# Side chains at the interface of a minibinder and guanine deaminase

Target, guanine deaminase from Bacillota (possibly a single domain): MQDEIFMKKAIELSKLAVEHGNEPFGAVLVKDDQIIFTNENQIYTRHDPTFHGEAGLIREFCAQTAITDLHECTLYSSCEPCFMCSGAMVWVKLGRLVYGASNIDLENILGNKGCNCSKMVFDNSFWHPQVTEGVLREEALNVLKEYFGTHKKG

Starting minibinder, 75 residues: SREAEEARQRVEIEALSVGALAEVKRAMDEKRLSQELRNRFGILFQYVFDNAKEKGSVAAFERAHRFILRQLAAQ

The predicted pose of the binder on its target:
């Protein structure tokens, strides 16, 4: 299992999202140990506050391929998915989720108390992926600190 | 019936897949893709083909075929 390799790609995408004028979040979709689709946050450049790395990936992949059941796939996200993105994972019956930094990590950078937002969605839904958390957590977290430390509203 | 139409479309998908696979292999050769990337596109092609066949939808197959060609062009 090559979780760190795929998480590094998700983290690279999170850096690219910032270079492209968006927020630092990246996602990678994997089947049979191969990357089959990627996405980065595009909320500003698309004028779409819902086009997160994860939900945008799911929307585009399903629309472009006509595949609507992702139980054979693992999604690597640089940061724990929010409520919206976690819900999208439920709807497509995602097999496995791997994330780097948690929502608690992110909210702590922002000066807030966070929550286990993905777990809250999955525990109350008709489906849930297998979840592996904290893969390359410090590397993922450093990207968040760099961005939100310079863009933090005081 | 809907089942009979889907069965007929599955037969058509099988026939179309021969040419589609040849086109994808040709594109990979022209791009001189590594064996790793060829394996990736092989898995992707099989995934989208199996999905279209399960759905009995030629439209789903054609959508997925265009998607693969776009992904290859971006290499």
């Amino acid at each position: 299992m090559q979780d760190e390799i795929f998480m590094k790609k998700a983290i690279e995408l999170s850096k690219l999202a910032v270079e492209h004028g968006n927020e630092p979040f990246g996602a990678v979709l994997v089947k049979d140990d191969q990357i089959i689709f990627t996405n980065e946050n595009q909320i500003y450049t698309r004028h779409d506050p819902t086009f997160h790395g994860e939900a945008g990936l799911i929307r585009e992949f399903c629309a472009q391929t006509a595949i609507t059941d992702l139980h054979e796939c693992t999604l690597y996200s640089s940061c724990e998915p929010c409520f919206m993105c976690s819900g999208a994972m439920v709807w497509v019956k995602l097999g496995r989720l791997v994330y780097g930094a948690s929502n608690i990590d992110l909210e702590n950078i922002l000066g807030n108390k966070g929550c286990n937002c993905s777990k809250m969605v999955f525990d109350n839904s008709f489906w849930h992926p297998q979840v592996t958390e904290g893969v390359l957590r410090e590397e993922a977290l450093n990207v968040l600190k760099e961005y939100f430390g310079t863009h933090k509203k005081g | 019936s809907r089942e009979a139409e889907e069965a007929r479309q599955r037969v058509e998908i099988e026939a179309l897949s021969v040419g589609a696979l040849a086109e994808v292999k040709r594109a990979m050769d022209e791009k001189r893709l590594s064996q790793e990337l060829r394996n990736r596109f092989g898995i992707l092609f099989q995934y989208v083909f199996d999905n279209a066949k399960e759905k009995g939808s030629v439209a789903a197959f054609e959508r997925a075929h265009r998607f693969i060609l776009r992904q290859l062009a971006a290499q």

The target site combined strand residues (K31, Q34 to F37, C73), a helix (F61 to T65) and the loop beginning at A66. Binder helix 2 laid R40, I43 and L44 against the strands, Y47 among mostly nonpolar side chains, and N51 beside the loop. Helix 3 met the target helix through R63, F67 and R70.

All structures and outcomes here were computed, and none was checked at the bench. Each mutant was built on and compared with the baseline, the best design up to that point.

## Helix 2 along the loop and strands

N51S was predicted to be deleterious. Serine still rested against target I67 but lost asparagine's hydrogen bond to the A66 backbone, probably for lack of reach. Binder K55 picked up a bond to that backbone, apparently without making up the difference.

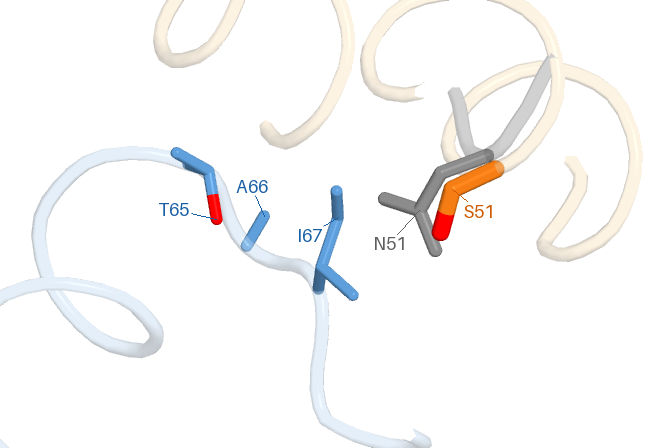
N51S beside target T65, A66 and I67, with the old side chain gray, the new one orange and target residues blue. Each close-up shows one of several predicted models, with close polar atoms joined by dashes; the description keeps to bonds found in a majority of the models.

R40S gave a large predicted gain and became the baseline. Arginine had lain against target Q34 and I35, hydrogen bonding to the I35 backbone. Serine kept that bond and added one to Q34, while binder I43 newly reached target K31 and I36, and binder L44 reached F61. The smaller residue may have let the helix settle closer.

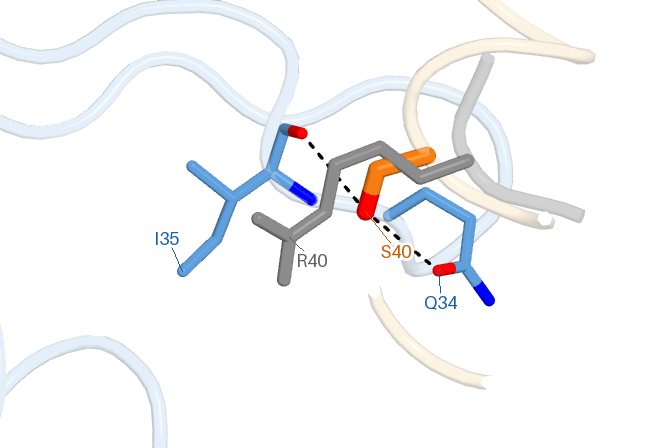
R40S with target Q34 and I35.

S40L+K55Q underperformed badly in silico. Leucine, which has no side-chain hydrogen-bonding group, only grazed the target strand, and the new contacts of binder I43 and L44 disappeared. Q55 bonded to the target A66 backbone, which lysine had merely brushed, so position 40 seemed the likelier cause.

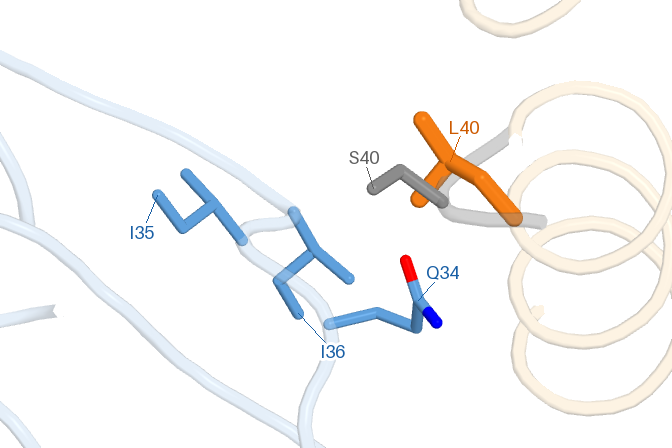
S40L against target Q34, I35 and I36.

With S40A+R63Y, predicted binding was much weaker. Alanine lacked the hydroxyl that had bonded to target Q34 and I35, while Y63 stayed against target Q64 but lost arginine's bond to the A63 backbone. Either loss could have contributed.

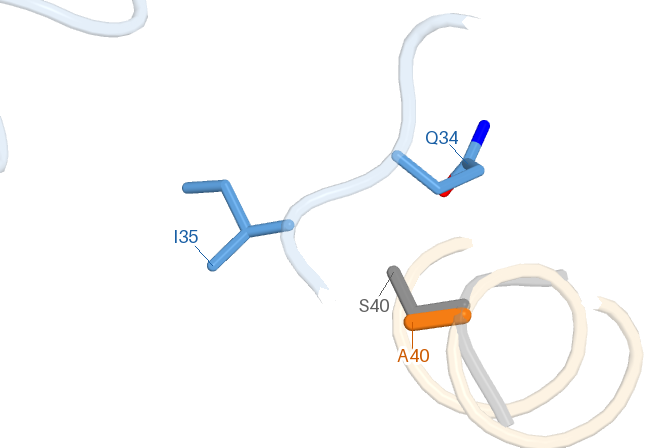
S40A near target Q34 and I35.

S40N brought a large predicted loss. Asparagine touched target Q34 but made neither of serine's hydrogen bonds, and binder I43 and L44 lost contact with target I36 and F61, respectively. Polarity alone appeared insufficient without suitable size and geometry.

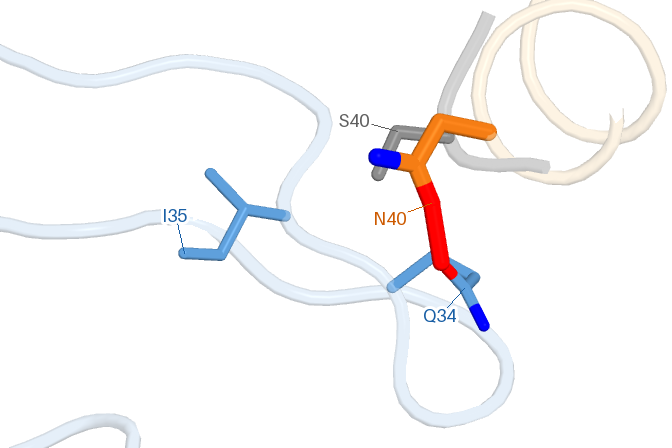
S40N alongside target Q34 and I35.

## Across the face of helices 2 and 3

N39L+A64Q was predicted to be strongly deleterious. In the baseline, binder N39 had skimmed target Q34, and binder A64 had sat against T65. The mutant could not be placed reliably on the target, so its contacts offered no explanation.

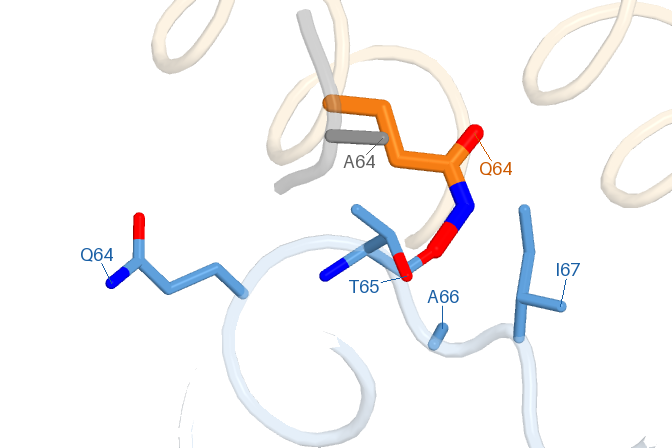
Binder A64Q with target Q64, T65, A66 and I67.

S40T+K55G fell far below the baseline in silico. Threonine kept the hydrogen bond to target Q34 but not to the I35 backbone, and binder I43 and L44 both came away from I36. Its extra methyl may have hindered a close fit. Glycine, meanwhile, gave up lysine's light touch on the target loop and could have loosened the helix.

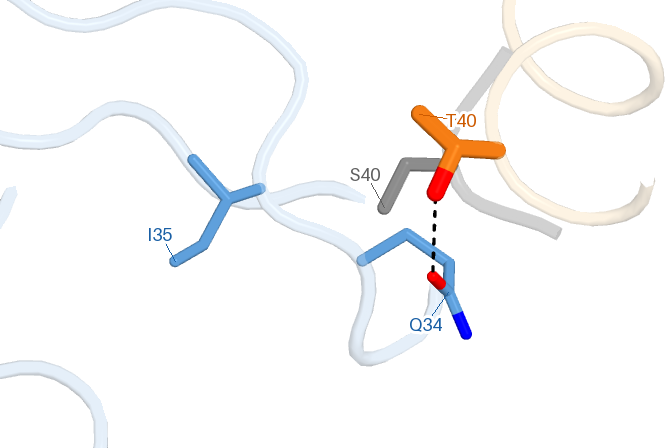
S40T facing target Q34 and I35.

Y47F+A64G was predicted to be beneficial, and both substitutions were carried forward. Phenylalanine lost tyrosine's hydrogen bond to the target D69 backbone, but retained K31, I36, F61, I67 and C73 and added L70. This largely nonpolar pocket may suit a ring without a hydroxyl. Binder G64 made only faint contact where alanine had met target T65, and binder V48 left T65. Neither substitution was tried alone, so credit could not be assigned.

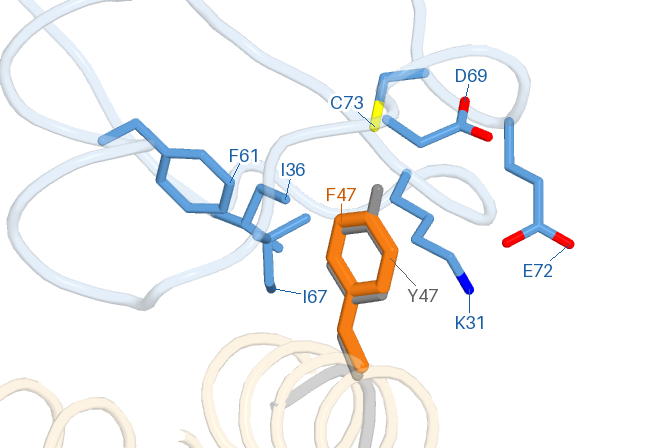
Y47F among target K31, I36, F61, I67, D69 and C73.

Predicted binding was weaker for S40N+K55E. Asparagine again failed to reproduce serine's bonds to the target strand. In this baseline, binder K55 bonded to target T68 and the A66 backbone, whereas glutamate, whose carboxylate cannot donate a hydrogen bond, scarcely reached A66.

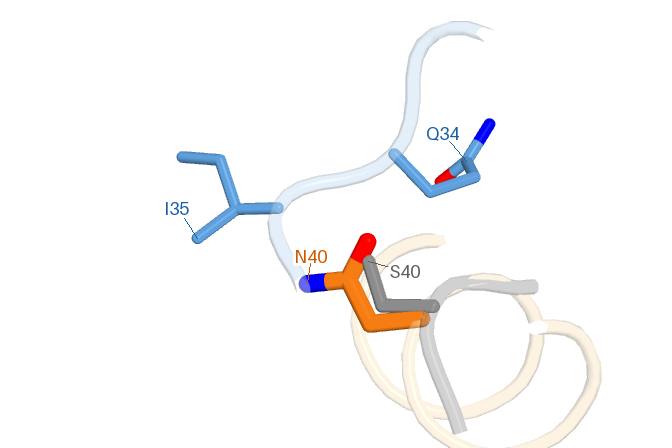
S40N next to target Q34 and I35.

K55M+R70T was predicted to be neutral and was not kept. Methionine gave up lysine's bonds to target A66 and T68, and threonine lost arginine's bond to target Q64. Such bonds from long, flexible side chains may be worth little when water can replace them.

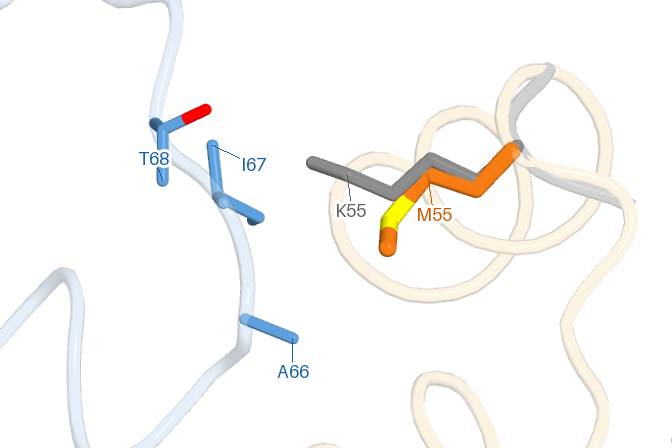
K55M beside target A66, I67 and T68.

## The nonpolar pocket and its surroundings

F47Q produced a large predicted loss. Glutamine still met target K31 and I67 but no longer I36, F61, L70 or C73. A slimmer, polar side chain probably left much of the pocket unfilled.

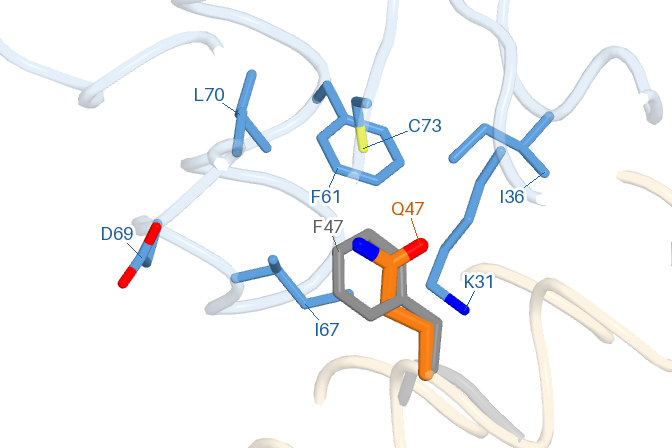
F47Q amid target K31, I36, F61, I67, L70 and C73.

N51H underperformed the baseline in silico. Histidine preserved the bond to the target A66 backbone and the contact with I67, and also leaned on A66. Elsewhere, binder F67 gained target F61, and binder Q71 gained F37. These contacts did not explain the loss, a reminder that a busier interface need not rank higher.

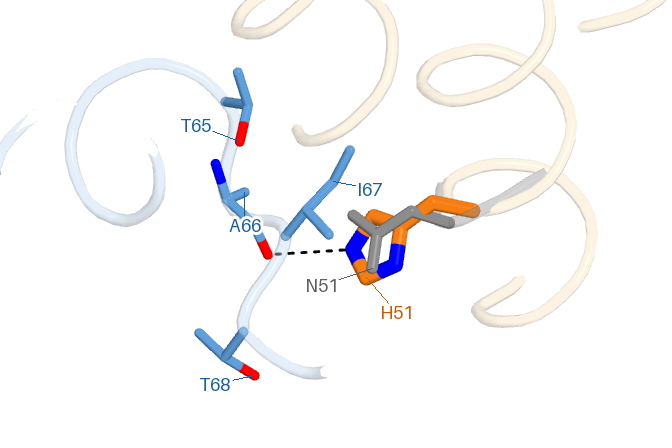
N51H near target T65, A66, I67 and T68.

F67Q was predicted to be deleterious. The binder's ring had spanned target F37, Q64 and T65, whereas glutamine engaged only Q64. It formed a hydrogen bond there, but binder R70 lost its own. Broad nonpolar coverage seemed more useful than this exchange of polar partners.

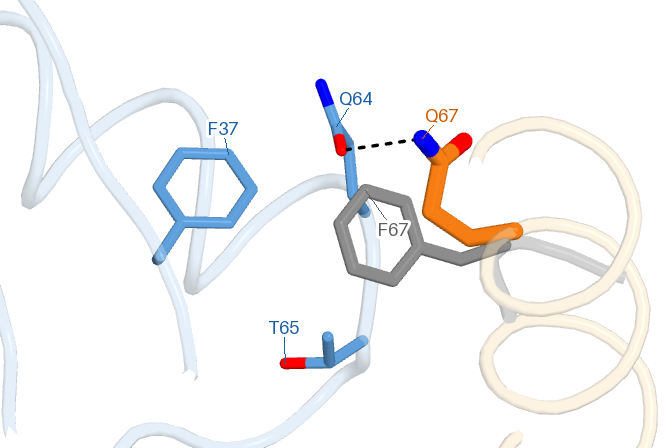
F67Q with target F37, Q64 and T65.

I43V+L72I outperformed the baseline in silico and replaced it. Valine, one carbon smaller than isoleucine, touched the same target residues, K31, D32, Q34 and I36. Binder position 72 made no lasting contact before or after. The contacts therefore revealed neither the reason for the gain nor which substitution supplied it.

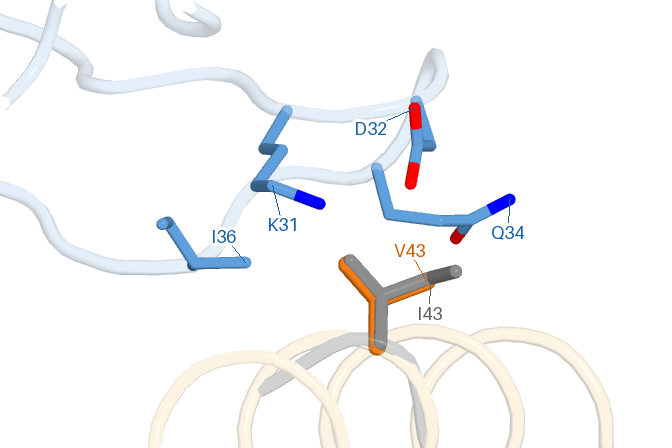
I43V against target K31, D32, Q34 and I36.

For F47D+A60I, predicted binding was far weaker. Aspartate formed a salt bridge with target K31 and still touched I67, but lost I36, F61, L70 and C73, just as glutamine had. Binder I60 made firmer contact with target A66, and a backbone hydrogen bond appeared between binder S40 and target Q34. Trading the ring for a charge in a nonpolar pocket probably outweighed these additions.

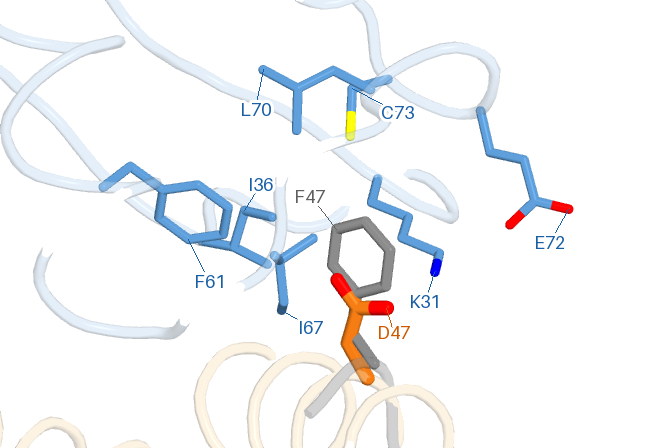
F47D surrounded by target K31, I36, F61, I67, L70 and C73.

## The polar rim

K55L+R63K made no appreciable difference in silico, and the baseline stood. Leucine lost lysine's bond to the target A66 backbone. Binder K63, long and positively charged like arginine, preserved both the bond to the target A63 backbone and the contact with Q64.

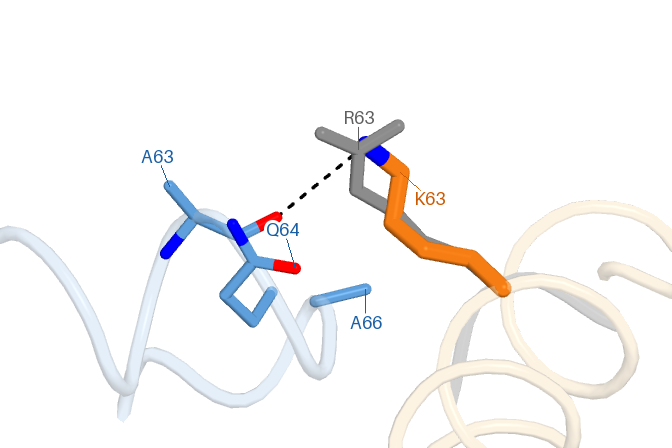
R63K beside target A63, Q64 and A66.

N39H+R63L was predicted to be neutral and was not carried forward. Histidine turned a glancing contact with target Q34 into a closer, hydrogen-bonded one. Leucine lay against target Q64 and A66 without bonding to the A63 backbone. Binder S40 and K55 also lost their bonds to the target I35 and A66 backbones, so gains and losses may have offset each other.

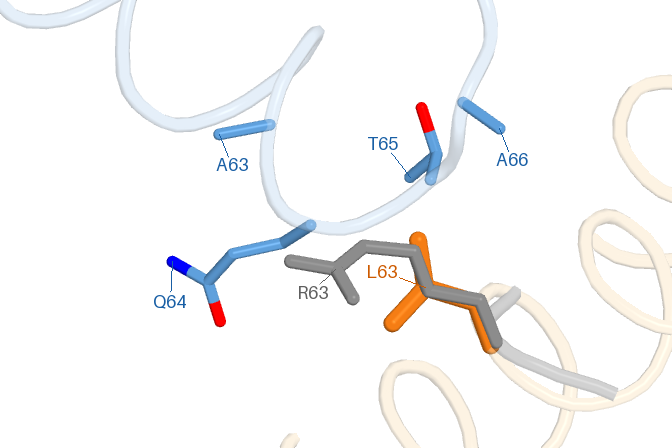
R63L with target A63, Q64, T65 and A66.

## The whole interface

The best design carried R40S+I43V+Y47F+A64G+L72I. It far outperformed the start in silico, and its interface was modelled with confidence.

Final sequence: SREAEEARQRVEIEALSVGALAEVKRAMDEKRLSQELRNSFGVLFQFVFDNAKEKGSVAAFERGHRFILRQIAAQ

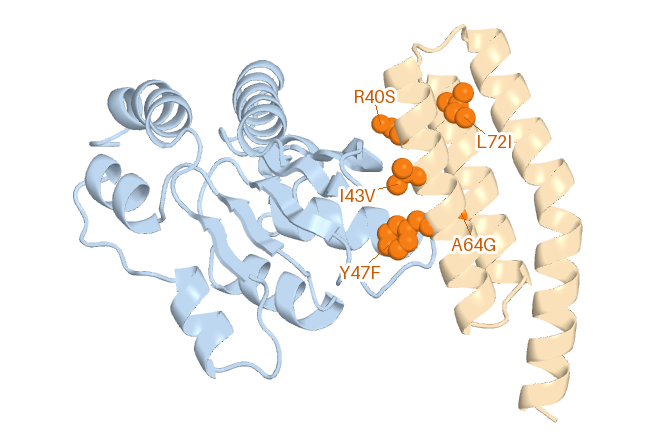
The final complex, with the target pale blue, the binder pale orange and side chains that differ from the start as orange spheres.

The predictions favored a binder anchored by an aromatic ring at position 47, phenylalanine in the best design, filling the target pocket of I36, F61, I67, L70 and C73. Nonpolar V43 and L44 flanked it, and binder F67 covered target F37, Q64 and T65. Among polar positions, the models preferred serine at binder 40, small and able to bond to both target Q34 and the I35 backbone, and asparagine at binder 51, beside the target loop. Binder positions 55, 63 and 70 appeared more tolerant, although they were varied only in paired substitutions.

The predictions argued against glutamine or aspartate at binder 47, glutamine at 67, serine or histidine at 51, the pair N39L+A64Q, and any side chain tried at 40 that was bulkier than serine or lacked its hydroxyl.